The starting design is a 92-residue minibinder that lays two helices across the strands and neighbouring loops of its target, an SH3 ligand-binding protein from Gammaproteobacteria. Every structure and binding effect described here is computed, not measured.

Target sequence: MWPNTTLPVKAKVLKPYQSAYPKPISFEVGEAVSLGEMDDEYPGWIRVTTADGNTGWAPLKYLVSSGPNDAIATTQYSAQELSAEAGESVELIKQLDGWAWCLDNEGRHGWLPSALLQPI

Starting binder: NNKKEEEEELSEEQIEKNLEAMKRVIEVAREQMAREKKKGEEKLVELYKEQLKNLLEILKEAYEDLERQGLTDFAEKFKELIEMVKEILYQQ

Predicted structure:
Amino acid sequence: MWPNTTLPVKAKVLKPYQSAYPKPISFEVGEAVSLGEMDDEYPGWIRVTTADGNTGWAPLKYLVSSGPNDAIATTQYSAQELSAEAGESVELIKQLDGWAWCLDNEGRHGWLPSALLQPI
Amino acid sequence: NNKKEEEEELSEEQIEKNLEAMKRVIEVAREQMAREKKKGEEKLVELYKEQLKNLLEILKEAYEDLERQGLTDFAEKFKELIEMVKEILYQQ
Repeated sequence: MWPNTTLPVKAKVLKPYQSAYPKPISFEVGEAVSLGEMDDEYPGWIRVTTADGNTGWAPLKYLVSSGPNDAIATTQYSAQELSAEAGESVELIKQLDGWAWCLDNEGRHGWLPSALLQPI
Repeated sequence: NNKKEEEEELSEEQIEKNLEAMKRVIEVAREQMAREKKKGEEKLVELYKEQLKNLLEILKEAYEDLERQGLTDFAEKFKELIEMVKEILYQQ
């Protein structure tokens, strides 16, 4: 919300987070995906299967339905998560439905739960 | 593989690929919404309208990014897509 009115803001990681998905899905603009269940914990995220058979969570807002269980991506997306230590500083680039896309001090991008971040 | 490589910017070829893909996405959205509207599926029509509103915001961001890069010819093409989506949403 507030990062989209200024440059990315710095945020402090409140608790350690270890990435839970070692093989994150990704897709490109126009790529077709199969749809599964909505995420119960994070409304707005849906299970997708990409053409290579990999599965993961993706924002519903990045998809346009093409059939009852099929969609086409409207933007490039990666489900890559960051692992982070408590007290670490990251750049908060955007937030979406309970998750934040961040940049760490090593130049890596990835999602972190918004609840673990405190903007500085 | 590092910050001085061309990996940091989209090539014109990648921008053209994204433009063509987005045209396809818009056509799919238009066809799906029209199909469900003809069937009288009012709830599905409203869901597709929400998807089109999300798509509109994504197109606006792409337009603004291209304008900031000085890629005005590409930005104008995305502006045409924005108008197409607005017409689907607000013209009947």

On the binder's first helix, Asn18 and Ala21 rest against target Val29, Met22 meets target Thr74, and Val25, Val28 and Gln32 cover target Val64, Ile72 and Ser66. On the second, Tyr48 leans on target Ser65, while Gln51 hydrogen-bonds to that serine's side chain and backbone. Binder Asn54, Leu55 and Ile58 contact target Lys61, Thr74 and Tyr62, respectively.

## Candidate 1: both helices

Are R24H, V28I, Q51V and L55K likely to harm binding? Yes, severely: no reliable bound arrangement is predicted. Valine cannot reproduce Gln51's hydrogen bonds to target Ser65, and lysine brings a charge where Leu55 met target Thr74. Either could be responsible, and the starting design remains the incumbent.

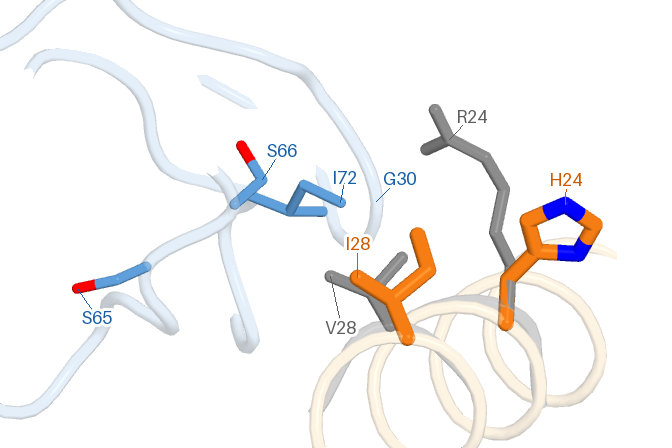
V28I and R24H are overlaid on the earlier pose near target Gly30, Ser66 and Ile72, with old side chains gray, new ones orange and target residues blue. Throughout, dashed lines are the polar contacts of just the one model drawn; some don't hold up in repeat predictions, and the text doesn't count them.

## Candidate 2: positions 3 and 25

Does binding survive K3N and V25I intact? Yes, and it is predicted to improve. Binder Ile25 keeps valine's contacts with target Val64 and Ile72 and also reaches Thr74. Its extra carbon plausibly fills spare room, while binder position 3 makes no lasting contact before or after. Both mutations carry forward.

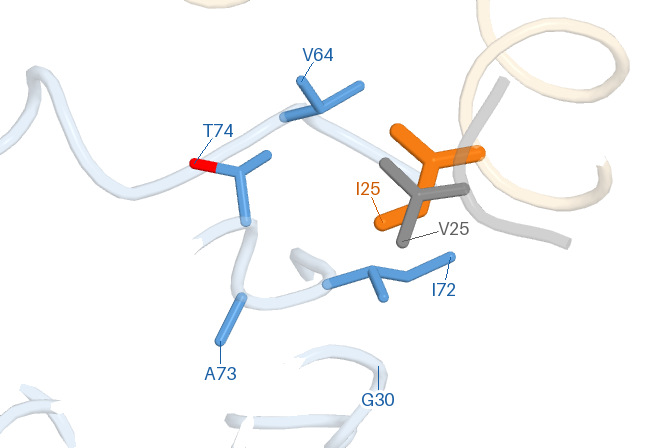
V25I is shown among target Val64, Ile72 and Thr74.

## Candidate 3: an isomer and charges

In which direction do E8D, I25L, Y48K and N54D push binding? Sharply downward in the prediction, with no dependable placement. Leucine branches differently from Ile25 and may fit target Val64, Ile72 and Thr74 poorly. Lysine also removes the ring beside target Ser65, so the cause is unresolved.

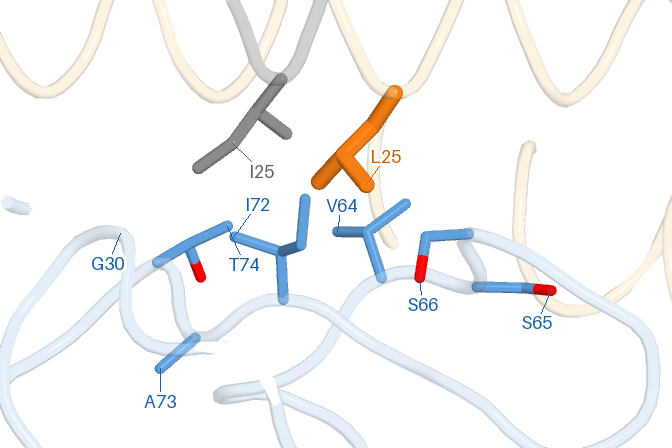
I25L is shown beside target Val64, Ile72 and Thr74.

## Candidate 4: positions 4 and 21

Are K4R and A21L likely to be harmful? Yes, very. Binder Ala21 sat against target Val29, but Leu21 finds no stable contact. The binder shifts, separating its Asn18 from target Val29 and breaking the incumbent's hydrogen bond from Arg24 to target Gly30's backbone. Leucine is probably too bulky here, though K4R also loses a faint touch on target Gln76.

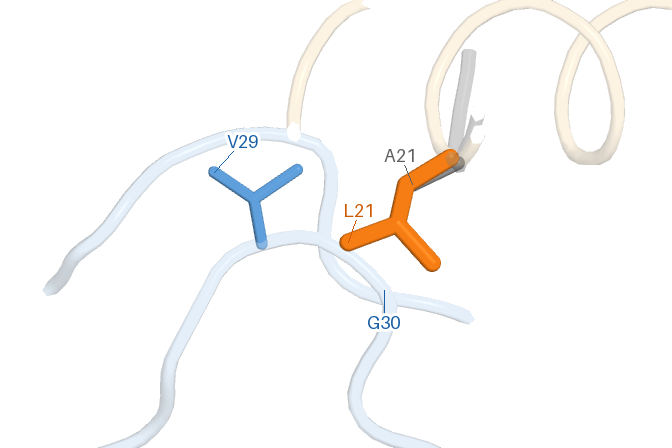
A21L is shown with target Val29 and Gly30.

## Candidate 5: two tyrosines

Does binding survive Q32Y and R68Y intact? No, it is predicted to weaken. Binder Tyr32 keeps glutamine's contact with target Ser66 and adds Gly67, while binder position 68 stays off the interface. The pose moves, suggesting that accommodating the ring costs more than the added contact returns.

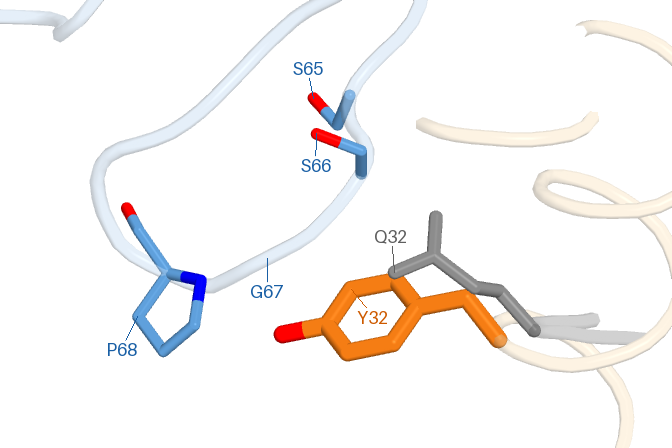
Q32Y is shown near target Ser66 and Gly67.

## Candidate 6: polar replacements

Which way do N18D, M22Q, Y48Q and Q51R push binding? Far downward, with no convincing complex predicted. Glutamines offer target Thr74 and Ser65 less nonpolar surface than binder Met22 and Tyr48 did. Arginine may also be too long to recreate Gln51's hydrogen bonds.

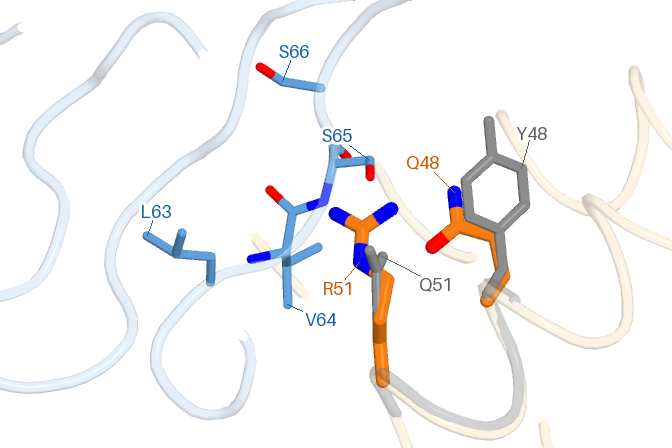
Q51R and Y48Q are overlaid on the earlier pose beside target Val64 and Ser65.

## Candidate 7: charge and shape

Are A29E, Y48F, L55M and E64A likely to hurt binding? Yes, badly, and the modelled placement becomes uncertain. Binder Ala29 only grazed target Val64, so glutamate may force a charge against that nonpolar side chain. The mutations facing target Ser65 and Thr74 could also contribute.

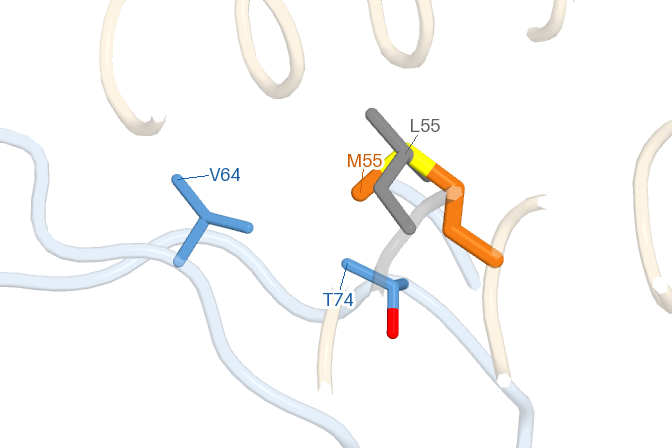
L55M is shown with target Val64 and Thr74.

## Candidate 8: positions 29 and 55

Does binding survive A29S and L55I intact? No, predicted binding falls steeply, leaving no trustworthy pose. Serine adds a hydroxyl near target Val64, and isoleucine moves a branch closer to the binder's backbone opposite target Thr74. Such small changes suggest a tight fit at one or both sites.

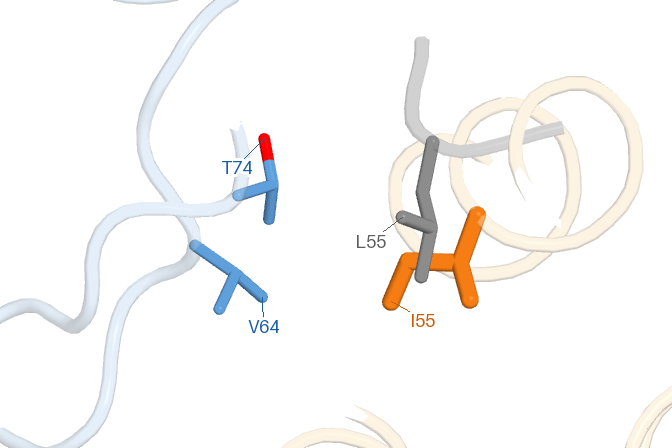
L55I is shown with target Val64 and Thr74.

## Candidate 9: rings and a charge reversal

In which direction do K4Y, R24E, L47Q and Y48W push binding? Strongly downward, with no settled complex predicted. Glutamate cannot donate the hydrogen bond that binder Arg24 gave target Gly30. That is a plausible cause, although binder positions 47 and 48 also change beside target Ser65.

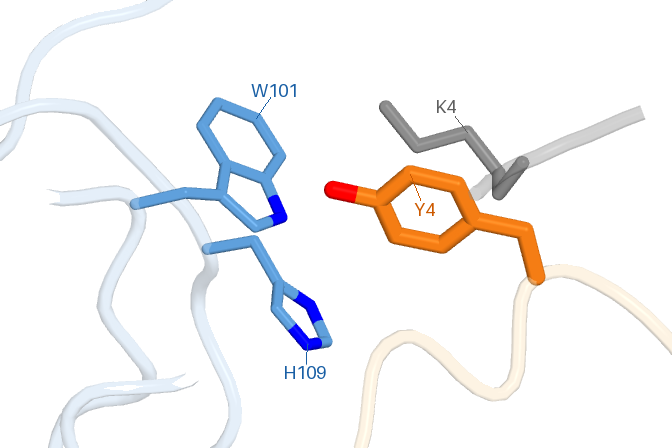
K4Y is overlaid on the earlier pose near target Trp101 and His109.

## Candidate 10: trimming and rebranching

Are Q32S, L47I, L55I and I58V likely to be harmful? Yes, greatly. Binder Ser32 loses contact with target Ser66, and Ile55 meets target Val64 instead of Thr74. In the shifted pose, binder Arg24 loses its bond to target Gly30, and Gln51 its bond to target Ser65's side chain. Altered packing seems to pull polar partners apart.

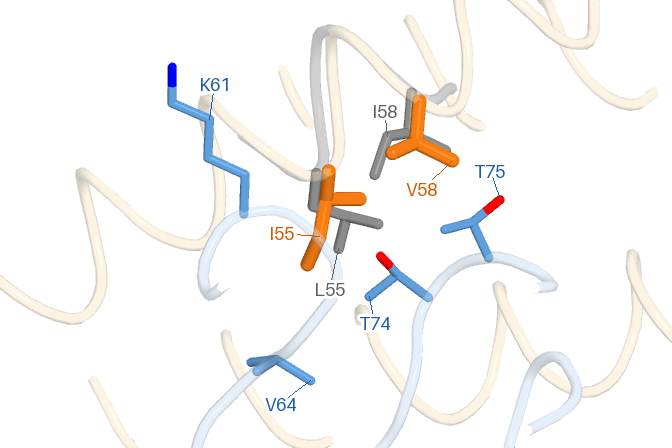
I58V and L55I are shown near target Lys61, Val64, Thr74 and Thr75.

## Candidate 11: changing sizes

Does binding survive M22T, V28R, Q51S and N54Y intact? No, it is expected to weaken drastically, and no clear pose emerges. Serine is probably too short to reach target Ser65 as Gln51 did, while arginine brings bulk and charge to Val28's spot against target Ile72.

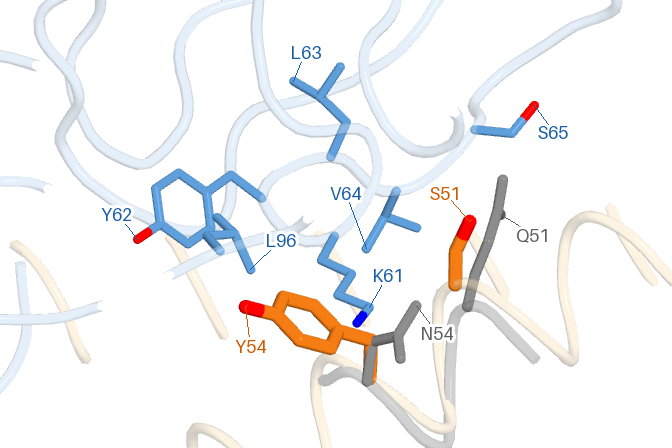
Q51S and N54Y are shown along target Lys61 through Ser65.

## Candidate 12: positions 6 and 25

Where do E6Y and I25F push binding? Steeply downward in the prediction, with the binder's position unresolved. Phenylalanine may overfill the space among target Val64, Ile72 and Thr74. However, E6Y also replaces a glutamate that hydrogen-bonded to target His109.

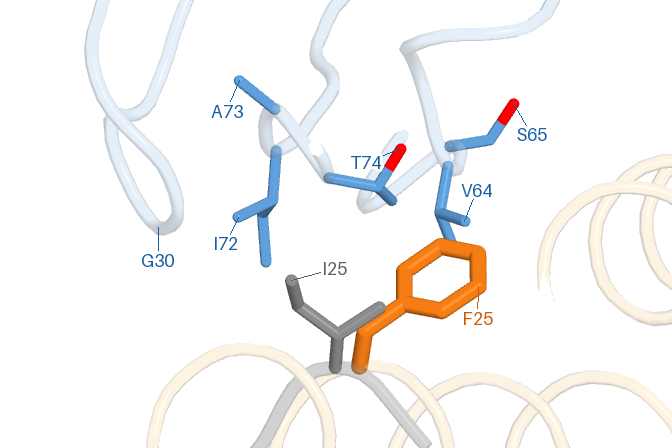
I25F is overlaid on the earlier pose among target Val64, Ile72 and Thr74.

## Candidate 13: loop and helices

Are N1S, K4L, M22Y and N54S likely to harm binding? No, they are likely beneficial. Binder Tyr22 retains methionine's contact with target Thr74, hydrogen-bonds to its backbone and reaches target Val29. The pose adjusts, and binder Gln51 gains a bond to target Leu63's backbone. Binder Ser54 still touches target Lys61, while Ser1 and Leu4 make no lasting contact. Tyrosine looks like the main contributor but is not tested alone, and all four mutations enter the incumbent.

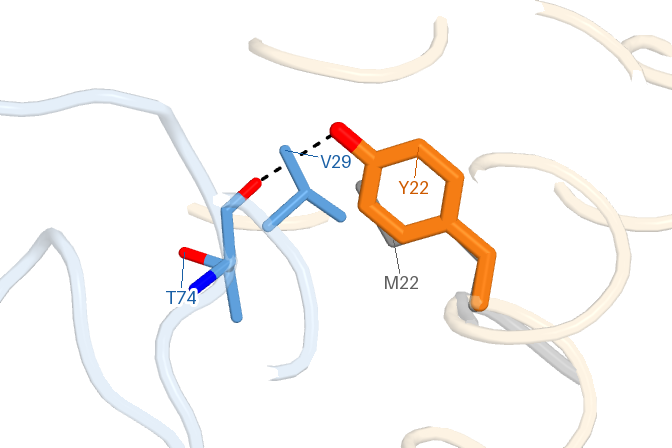
M22Y is shown with target Val29 and Thr74.

## Candidate 14: positions 4 and 22

Does binding survive L4H and Y22V intact? No, the predicted loss is large. Binder Val22 merely brushes target Val29 and gives up Thr74, and the shifted binder's Gln51 leaves target Leu63. Binder position 4 stays disengaged, strengthening the case for tyrosine's reach and hydroxyl.

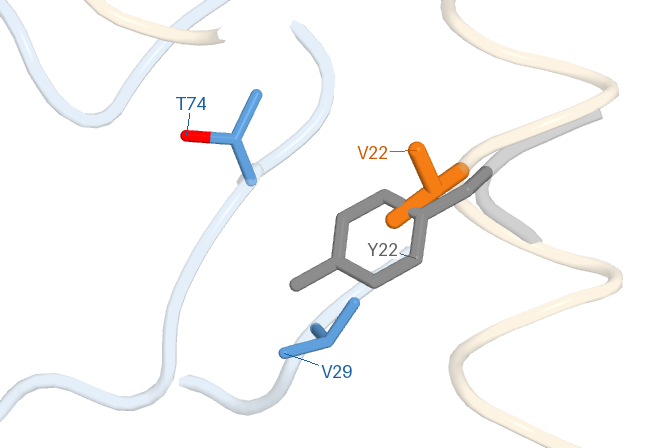
Y22V is shown with target Val29 and Thr74.

## Candidate 15: trading polarity

In which direction do L4F, R24I, L47W and L55Q push binding? Far downward, with no credible complex predicted. Isoleucine cannot supply Arg24's hydrogen bond to target Gly30, and glutamine puts a polar amide where Leu55 lay against target Thr74. Either may matter, as may tryptophan's bulk near target Leu60.

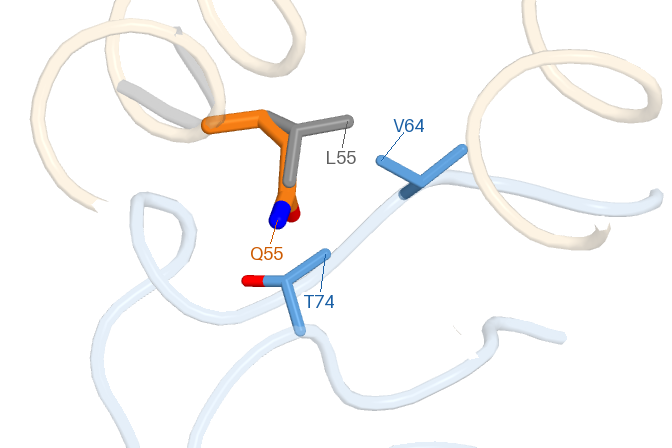
L55Q is overlaid on the earlier pose near target Val64 and Thr74.

## Candidate 16: positions 4 and 48

Are L4R and Y48W likely to be harmful? Yes, predicted binding weakens. Binder Trp48 preserves tyrosine's contact with target Ser65 and even adds a hydrogen bond, while neither Leu4 nor Arg4 holds the target steadily. These contacts do not explain the decline.

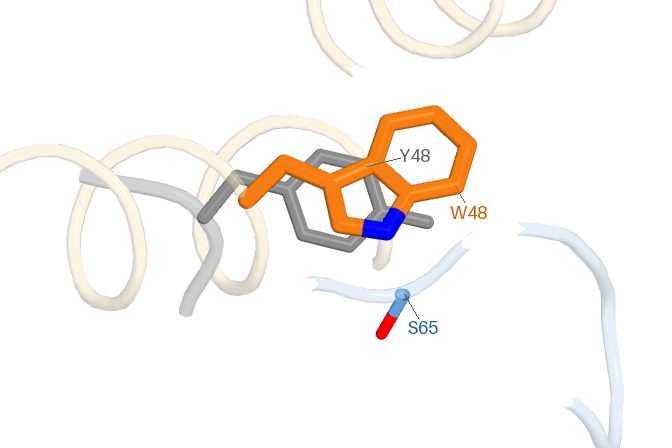
Y48W is shown beside target Ser65.

## Candidate 17: leucine, methionines and arginine

Does binding survive E5L, Q32M, V45M and Y63R intact? Yes, and it is predicted to improve. Where binder Glu5 had no stable partner, Leu5 settles against target Gln76 and Trp101, whose ring suits a nonpolar neighbour. Binder Met32 keeps target Ser66 and adds Gly67, as tyrosine did, but its flexibility may make it easier to accommodate. Binder Ser54 gains a bond to target Lys61's backbone, Ile58 leaves target Thr74, and binder positions 45 and 63 remain off the interface. All four mutations are kept, with their individual shares unknown.

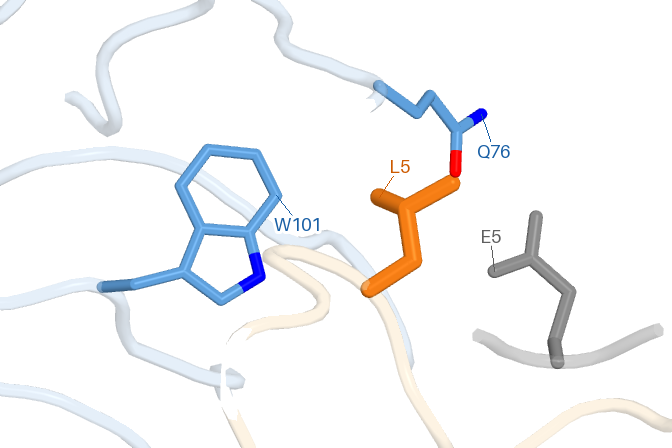
E5L is shown near target Gln76 and Trp101, with the old binder overlaid on the new pose.

## The resulting design

Candidate 17 is the best overall, with predicted binding far better than the start's. It carries N1S, K3N, K4L, E5L, M22Y, V25I, Q32M, V45M, N54S and Y63R.

Final binder: SNNLLEEEELSEEQIEKNLEAYKRIIEVAREMMAREKKKGEEKLMELYKEQLKSLLEILKEAREDLERQGLTDFAEKFKELIEMVKEILYQQ

In its confidently modelled interface, binder Leu4 also engages, nestling against target Tyr62, Trp101 and Trp111 and hydrogen-bonding through its backbone to Trp101.

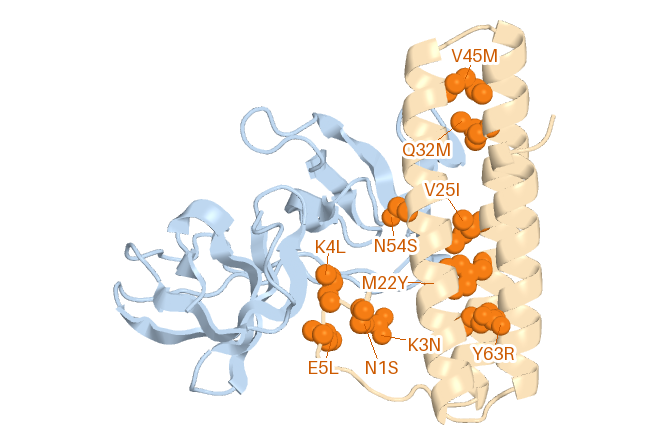
The whole final complex is shown with the target pale blue, the binder pale orange and side chains that differ from the start as orange spheres.

## What this target wants

On the binder's first helix, the predictions favor isoleucine at 25 against target Val64, Ile72 and Thr74, and tyrosine at 22 spanning target Val29 and Thr74. They also favor small alanines at 21 and 29, arginine at 24 for target Gly30's backbone, and a flexible side chain at 32.

On the second helix, they favor keeping Tyr48 against target Ser65, Gln51 bonded to target Leu63 and Ser65, and Leu55 on target Thr74. Leucines at binder positions 4 and 5 may add a hold around target Trp101.

The predictions argue against extra bulk at binder position 21, rings at 25 or 32, a short side chain at 22, tryptophan at 48, and replacing Arg24, Gln51 or Leu55. Because every mutation came with others, each preference remains an inference.